Interviewer: The target is a 2Fe-2S iron-sulfur cluster-binding protein from Cyanophyceae, with this sequence: MAHAIVDVPPELEESTEPSTAKASQPAIVTFAKSGKTISCDDSAPILEIAEREGIELDSSCRGGTCGTCKQKLLSGEVRYENEPQALSNGDRQQGYILACSAHPIGPVEIDA

The starting design is a nanobody, numbered sequentially along its chain: QVQLQESGGGLVQAGGSLRLSCAASGRTSSIIAMGWFRQAPGKEREFVAAIFEIGGYTKYVDSVKGRFTISRDNSKNTVYLEMNSLKPEDTAVYYCGATIDETFYYNRAEEYNYWGQGTQVTVSS

Structure prediction before any mutation:
């Protein structure tokens, strides 16, 4: 069951990040206001994915401590590497996530 | 290279049903999403429905919600559009599209890289 993530031929090496510690998982992030959709992996937080694609989301601290990166998750699930401190139980019940630290799990849709 | 072939169009009475199929061949593993668009005479190609490779996630234009269902087979090489409660306004040539771009707008025809030949759907009153 334990596998190295890299099983591609060596000729693809110039575009592959050197991480071999664990498998990244495929994800799709849709930004609902525009319909813009990004097929990506789950290695980066949603804020970083949005910024790569020119989608402006609010963020001041990028570390998940100030709450300015709160975004509403319309569908799907996210995961955090560390417990998000700026996200109250009420926020979670209303479907909010911290885009600066939330990683997509499979397909997700963000109200942005 | 991806090749798409639609089938299943035809003439049907208002209130009737049709099922369209879109068979994909070639480098189908590169497909990120597939969609159905339609074009009535003198009009631009309009988004109908899309299905994403990851998770089988689906999207619809509002005018078909509850009447049309997009789905795919287990191999993910064939996508279907089940059309129920058809109306004369649904009359159009229906096109299957596929995108291999990792970033795209799922509801914009220009974002799709590959297209089938189209299949005519005619709904008589």
């Amino acid at each position: 069951m334990a596998h190295a993530i890299v099983d591609v031929p060596p000729e693809l090496e110039e575009s592959t990040e050197p991480s071999t510690a664990k498998a990244s998982q495929p994800a799709i992030v849709t930004f609902a206001k525009s319909g813009k959709t990004i097929s990506c992996d789950d290695s980066a937080p949603i804020l970083e994915i949005a910024e790569r694609e020119g989608i402006e989301l609010d963020s001041s601290c990028r570390g998940g401590t100030c709450g300015t990166c709160k975004q509403k998750l319309l569908s799907g699930e996210v995961r955090y590497e560390n417990e998000p401190q700026a996200l109250s139980n009420g926020d979670r019940q209303q479907g909010y996530i911290l885009a600066c630290s939330a990683h997509p799990i499979g397909p997700v849709e963000i109200d942005a | 290279q991806v090749q798409l072939q639609e089938s299943g169009g035809g003439l049907v009475q208002a209130g009737g049903s049709l099922r369209l199929s879109c068979a994909a061949s070639g480098r189908t593993s590169s497909i990120i999403a597939m969609g159905w668009f339609r074009q009535a005479p003198g009009k631009e190609r309009e988004f109908v429905a899309a299905i994403f490779e990851i998770g089988g996630y689906t999207k619809y234009v509002d005018s078909v919600k509850g009447r049309f269902t997009i789905s795919r087979d287990n191999s993910k090489n064939t996508v279907y559009l089940e059309m129920n409660s058809l109306k004369p306004e649904d009359t159009a040539v229906y096109y299957c599209g596929a995108t291999i771009d990792e970033t795209f707008y799922y509801n914009r025809a220009e974002e799709y890289n590959y297209w089938g030949q189209g299949t005519q759907v005619t709904v008589s009153s």

How does it sit?

Designer: Every structure and outcome here is computed, not measured. The binder's CDR3 runs along a target strand, with E102 and F104 making backbone hydrogen bonds to the target's S39 and T37. In CDR2, F52 and I54 cover the target's I28, while Y57 and K59 reach its E109.

Interviewer: Does the design with I32Y and F104I gain or lose affinity against the start, our first baseline?

Designer: It is predicted to lose a great deal. The binder's I32 in CDR1 rests on the target's S39, and F104 lies against its T37. The variant has no reliable placement. Tyrosine may crowd the first site, or isoleucine may fail to replace the flat ring at the second.

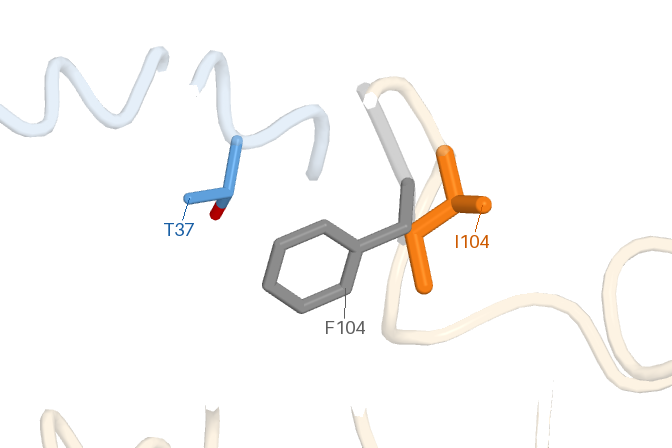
F104I beside the target's T37, with the old side chain gray, the new one orange and target residues blue. The close-ups each come from a single predicted structure, whose polar contacts are dashed; the text follows the consensus of the predictions, so the two can differ.

Interviewer: Are F52Y and Y106G an improvement or a regression?

Designer: A large predicted regression, with no dependable pose. In the baseline, F52 covers the target's I28 and T37, and Y106 in CDR3 covers its T30 and G35. One substitution brings a hydroxyl to a largely nonpolar contact; the other removes a ring and loosens the backbone. Either could be costly.

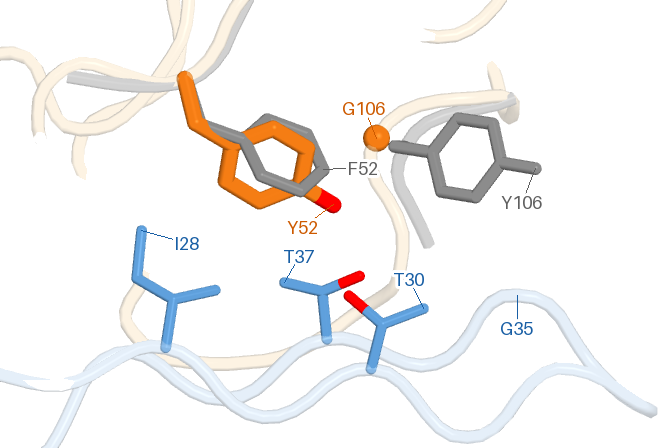
F52Y and Y106G, laid onto the earlier pose, with the target's I28, T30, G35 and T37.

Interviewer: With K59Y and Y105Q, is binding tighter or looser?

Designer: Looser, as modelled. Tyrosine lacks the positive charge behind K59's salt bridge to the target's E109. Glutamine offers less nonpolar surface than Y105, which lies over the target's S34, G35 and K36. Both are plausible causes, but the new pose is too uncertain to read.

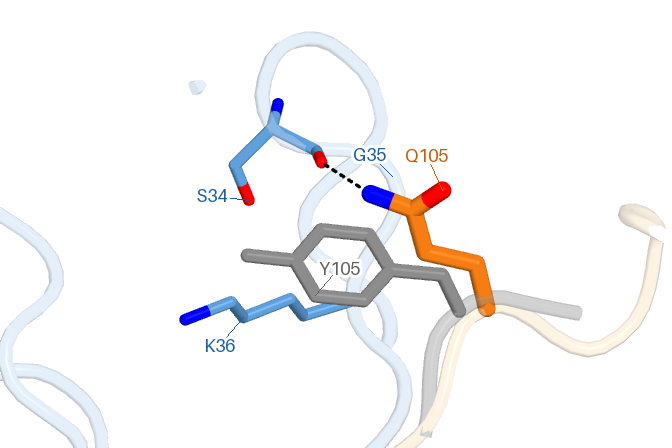
Y105Q with the target's S34, G35 and K36.

Interviewer: Do I32V and R108L raise or lower affinity?

Designer: They lower the predicted affinity. Valine shortens the side chain that meets the target's S39, and leucine removes a CDR3 charge that only grazes the target's S34. No clear binding mode emerges, and such modest contacts don't readily explain why.

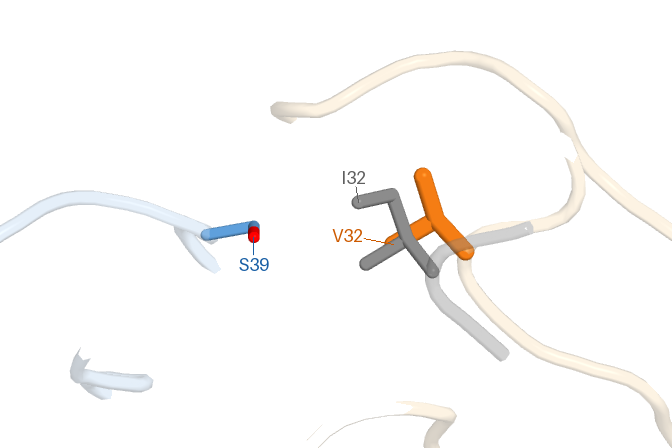
I32V next to the target's S39.

Interviewer: Are I32L and Y106H a step forward or back?

Designer: A step back in the predictions, with the placement unresolved. Leucine keeps isoleucine's size but branches differently beside the target's S39. Histidine offers a smaller, more polar ring to the target's T30 and G35. Shape may matter at either site.

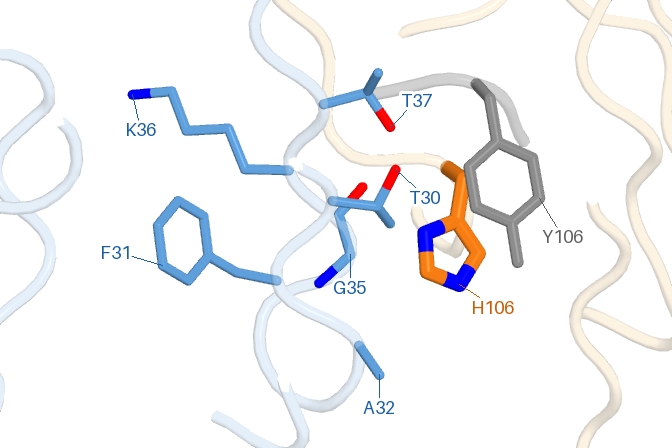
Y106H among target residues including T30, G35 and T37.

Interviewer: Does the design with F52W and Y105F hold on more tightly or more loosely?

Designer: Much more loosely, by prediction, and without a trustworthy pose. Tryptophan may be too bulky for F52's place against the target's I28 and T37. Phenylalanine only removes a hydroxyl from the ring over the target's S34 to K36, which seems milder, but the effects can't be separated.

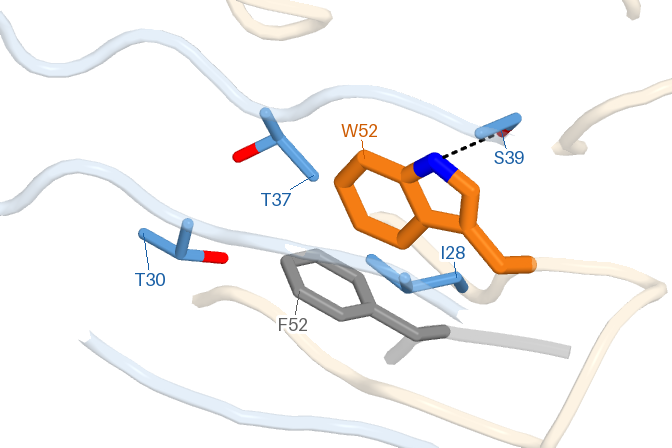
F52W with the target's I28, T30, T37 and S39.

Interviewer: Is affinity gained or lost with E53S and E111D?

Designer: The prediction is a gain, so this becomes the baseline. Neither binder position, 53 in CDR2 or 111 in CDR3, has a steady target contact before or after, so contacts don't explain it. Removing a negative charge near an acidic target might help, as might a subtle change in loop shape.

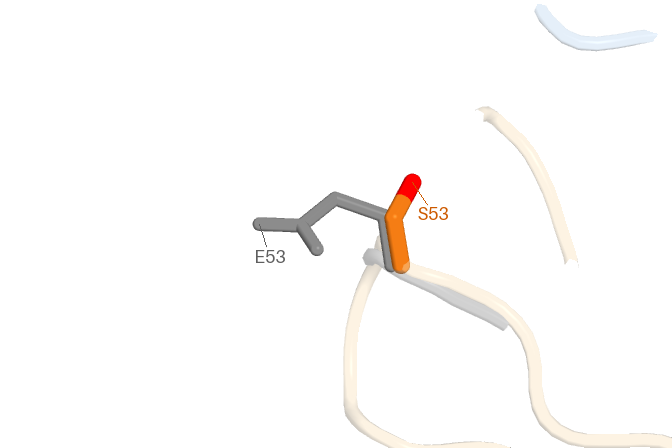
E53S on the binder, with no target residue close enough to draw.

Interviewer: Do F52V and Y105I improve on that baseline or fall behind it?

Designer: They improve predicted binding, and both carry forward. V52 keeps the target's I28 but gives up its T37, while I105 keeps the target's G35 and K36 but gives up its S34. The binder's Y57 also loses its hydrogen bond to the target's S75. These losses don't account for a gain, though isoleucine's branched side chain may favor the extended backbone that strand pairing needs.

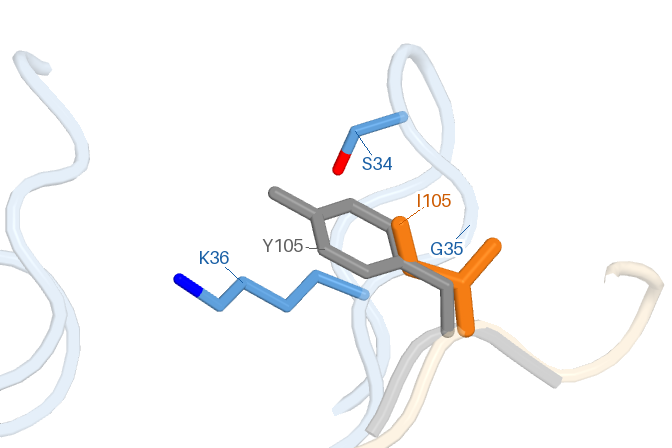
Y105I alongside the target's S34, G35 and K36.

Interviewer: Do S53W and D101S tighten or loosen binding?

Designer: They are expected to loosen it. The binder's S53 now brushes the target's I28, but tryptophan finds no lasting contact, and position 101 in CDR3 has none either way. The neighboring I54 loses the target's A27, which suggests a small shift in CDR2.

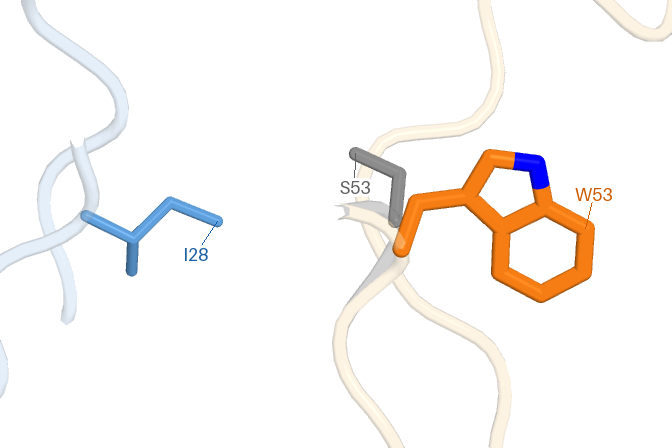
S53W near the target's I28.

Interviewer: What about G55Y and F104W: more affinity or less?

Designer: Far less, as computed, with no settled pose. G55 in CDR2 just skims the target's P107, and tyrosine may lack room there or strain the turn. Tryptophan enlarges the ring against the target's T37, where crowding could disturb the backbone pairing.

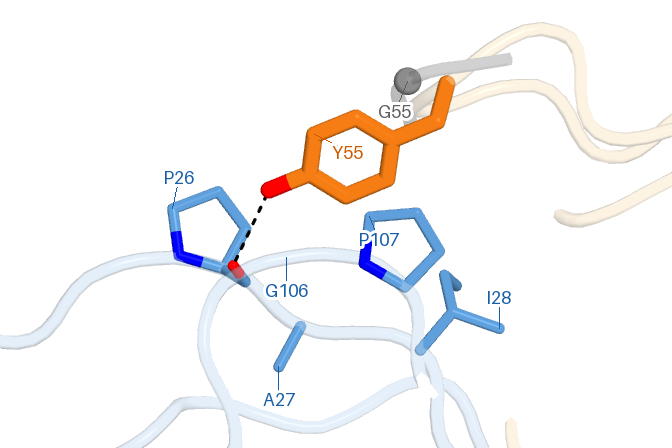
G55Y with the target's P26, A27, I28, G106 and P107.

Interviewer: Is the design with I54P and I105L better or worse?

Designer: Much worse in predicted binding, and it can't be placed with confidence. I54 nestles among the target's P26, A27, I28 and G106; proline would shorten its reach and constrain the loop. Leucine also moves the branch point of the side chain over the target's G35 and K36.

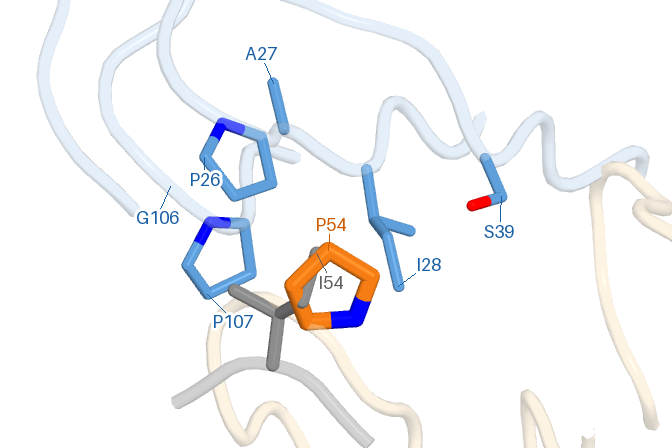
I54P, laid onto the earlier pose, with target residues including P26, A27, I28 and G106.

Interviewer: And I54P with I105E, tighter or looser?

Designer: Far looser in the model, again without a reliable pose. Glutamate could in principle pair with the target's K36, but nothing shows that it does. The shared proline is a reasonable suspect, although both designs also give up I105.

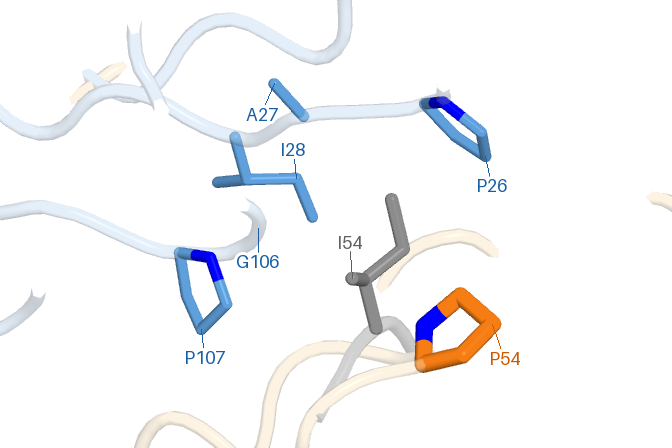
I54P, superimposed on the earlier pose, with the target's P26, A27, I28, G106 and P107.

Interviewer: Does the design with Y57H and I105D gain or lose affinity?

Designer: It loses heavily in the prediction, and its position is uncertain. In this baseline, Y57 lies against the target's T30, P107 and E109, hydrogen bonding to the last. Histidine is shorter and more polar, and aspartate puts a charge where I105 meets the target's G35 and K36. Both may sacrifice useful nonpolar surface.

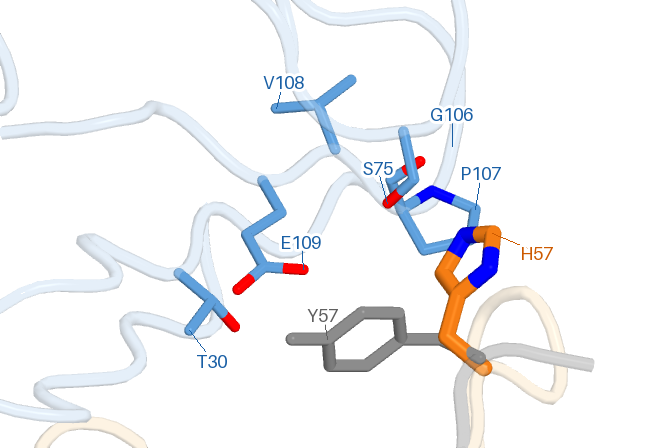
Y57H, laid onto the earlier pose, with target residues including T30, P107 and E109.

Interviewer: Are V52F and Y57M an improvement or a regression?

Designer: A large predicted improvement, and the new baseline. The restored F52 covers the target's T37 as well as its I28. M57 gives up the target's T30 and E109, hydrogen bond included, and settles against its P107 and V108. The binder's F104 now reaches the target's I28 too. I infer that flexible methionine suits that nonpolar stretch while the phenylalanines enclose I28, but neither substitution can take sole credit.

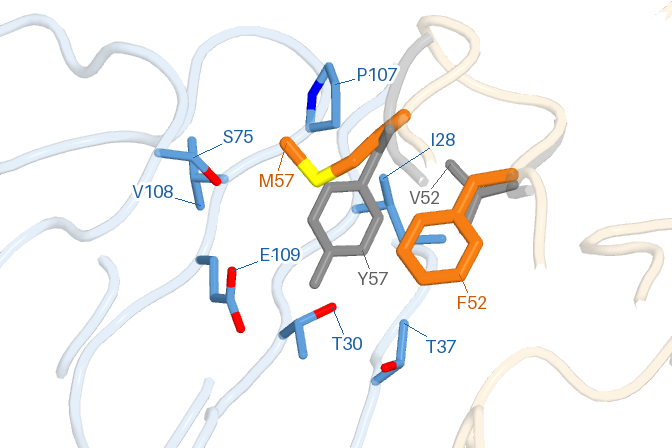
Y57M and V52F with target residues including I28, T37, P107 and V108.

Interviewer: With G55R and I105L, is binding tighter or looser?

Designer: Much looser, as predicted, with no convincing pose. Arginine brings bulk and charge to glycine's spot near the target's P107, and leucine reshapes the contact with its G35 and K36. Each echoes an earlier setback, so either could be responsible.

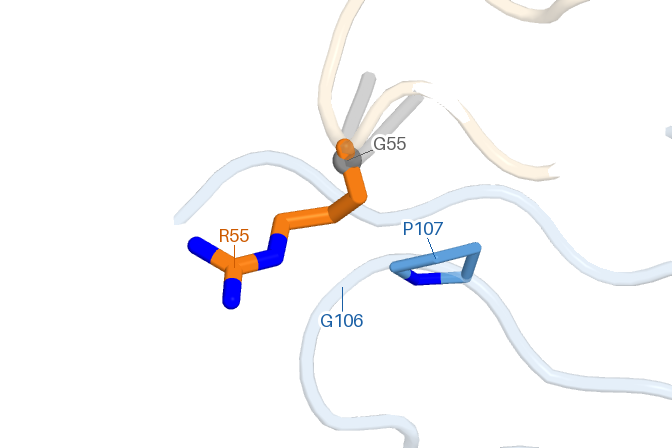
G55R, laid onto the earlier pose, beside the target's G106 and P107.

Interviewer: Do F52I and Y106R add affinity or cost it?

Designer: They cost a lot of predicted affinity. I52 keeps the target's I28 but not its T37. In this baseline, Y106 both covers the target's T30 and G35 and makes a backbone hydrogen bond to G35; arginine only grazes that area. The binder's I54 also loses the target's A27 and G106, and K59 loses its salt bridge, suggesting a wider loosening.

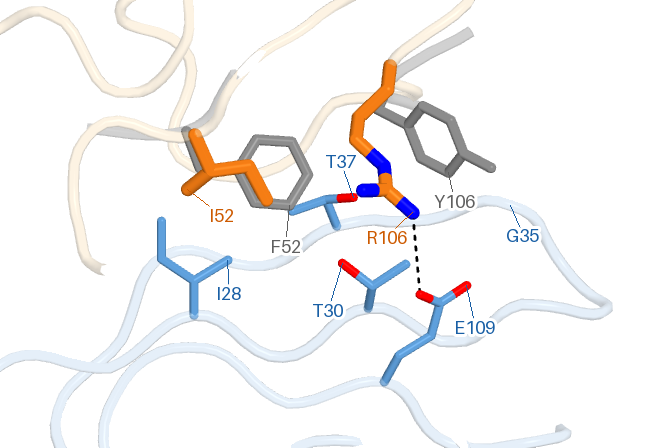
Y106R and F52I with the target's I28, T30, G35, T37 and E109.

Interviewer: Are F52I and I105V an advance or a setback?

Designer: A large predicted setback. V105 retains the target's G35 and K36, and the binder's T103 gains contact with the target's E53. But I52 again misses T37 on the target, I54 loses A27 and G106, and F104 loses I28. The repeated losses hint that F52 supports its neighbors, although valine at 52 does appear in an earlier improvement, so the effect may depend on context.

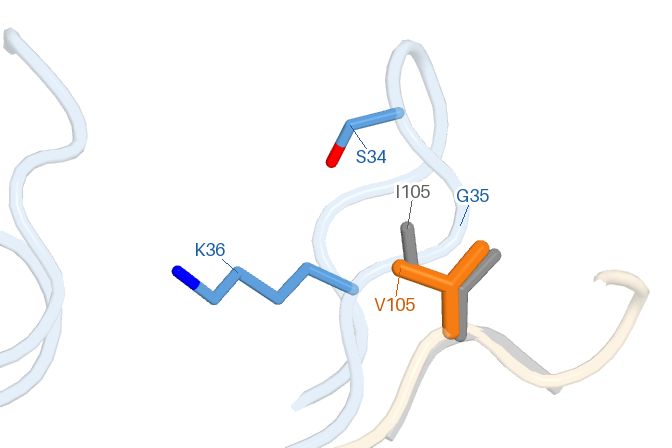
I105V with the target's S34, G35 and K36.

Interviewer: Which design comes out best overall?

Designer: The one carrying E53S, Y57M, Y105I and E111D, with F52 restored. It is predicted to bind far better than the start, with a confidently modelled interface.

Its sequence is: QVQLQESGGGLVQAGGSLRLSCAASGRTSSIIAMGWFRQAPGKEREFVAAIFSIGGMTKYVDSVKGRFTISRDNSKNTVYLEMNSLKPEDTAVYYCGATIDETFIYNRAEDYNYWGQGTQVTVSS

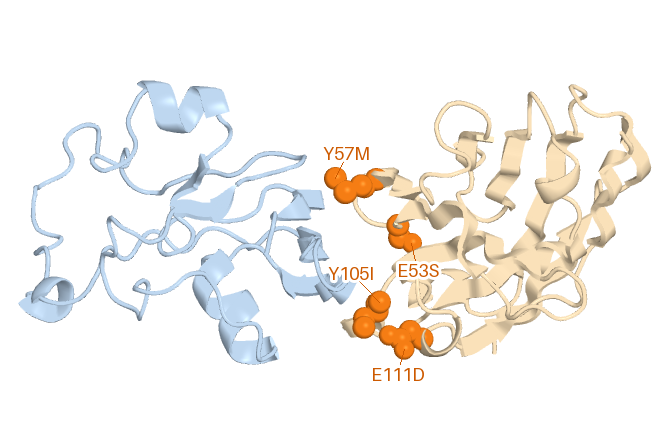
The final complex, with the target pale blue, the binder pale orange and side chains that differ from the start as orange spheres.

Interviewer: What does this target want from a binder?

Designer: The predictions favor backbone pairing along the target's G35 to S39, through the binder's E102, F104 and Y106, with isoleucine at 105 over the target's K36 and I32 beside its S39. They favor nonpolar cover for the target's I28 from phenylalanines at 52 and 104 and isoleucine at 54, a tyrosine ring at 106 over the target's T30, flexible methionine at 57 against its P107 and V108, and a positive charge at 59 for its E109.

Because the substitutions come in pairs, the cautions are tentative. The predictions argue against proline at 54, bulk at 53 or 55, enlarging either phenylalanine, polar side chains at 105, and replacing I32 or Y106.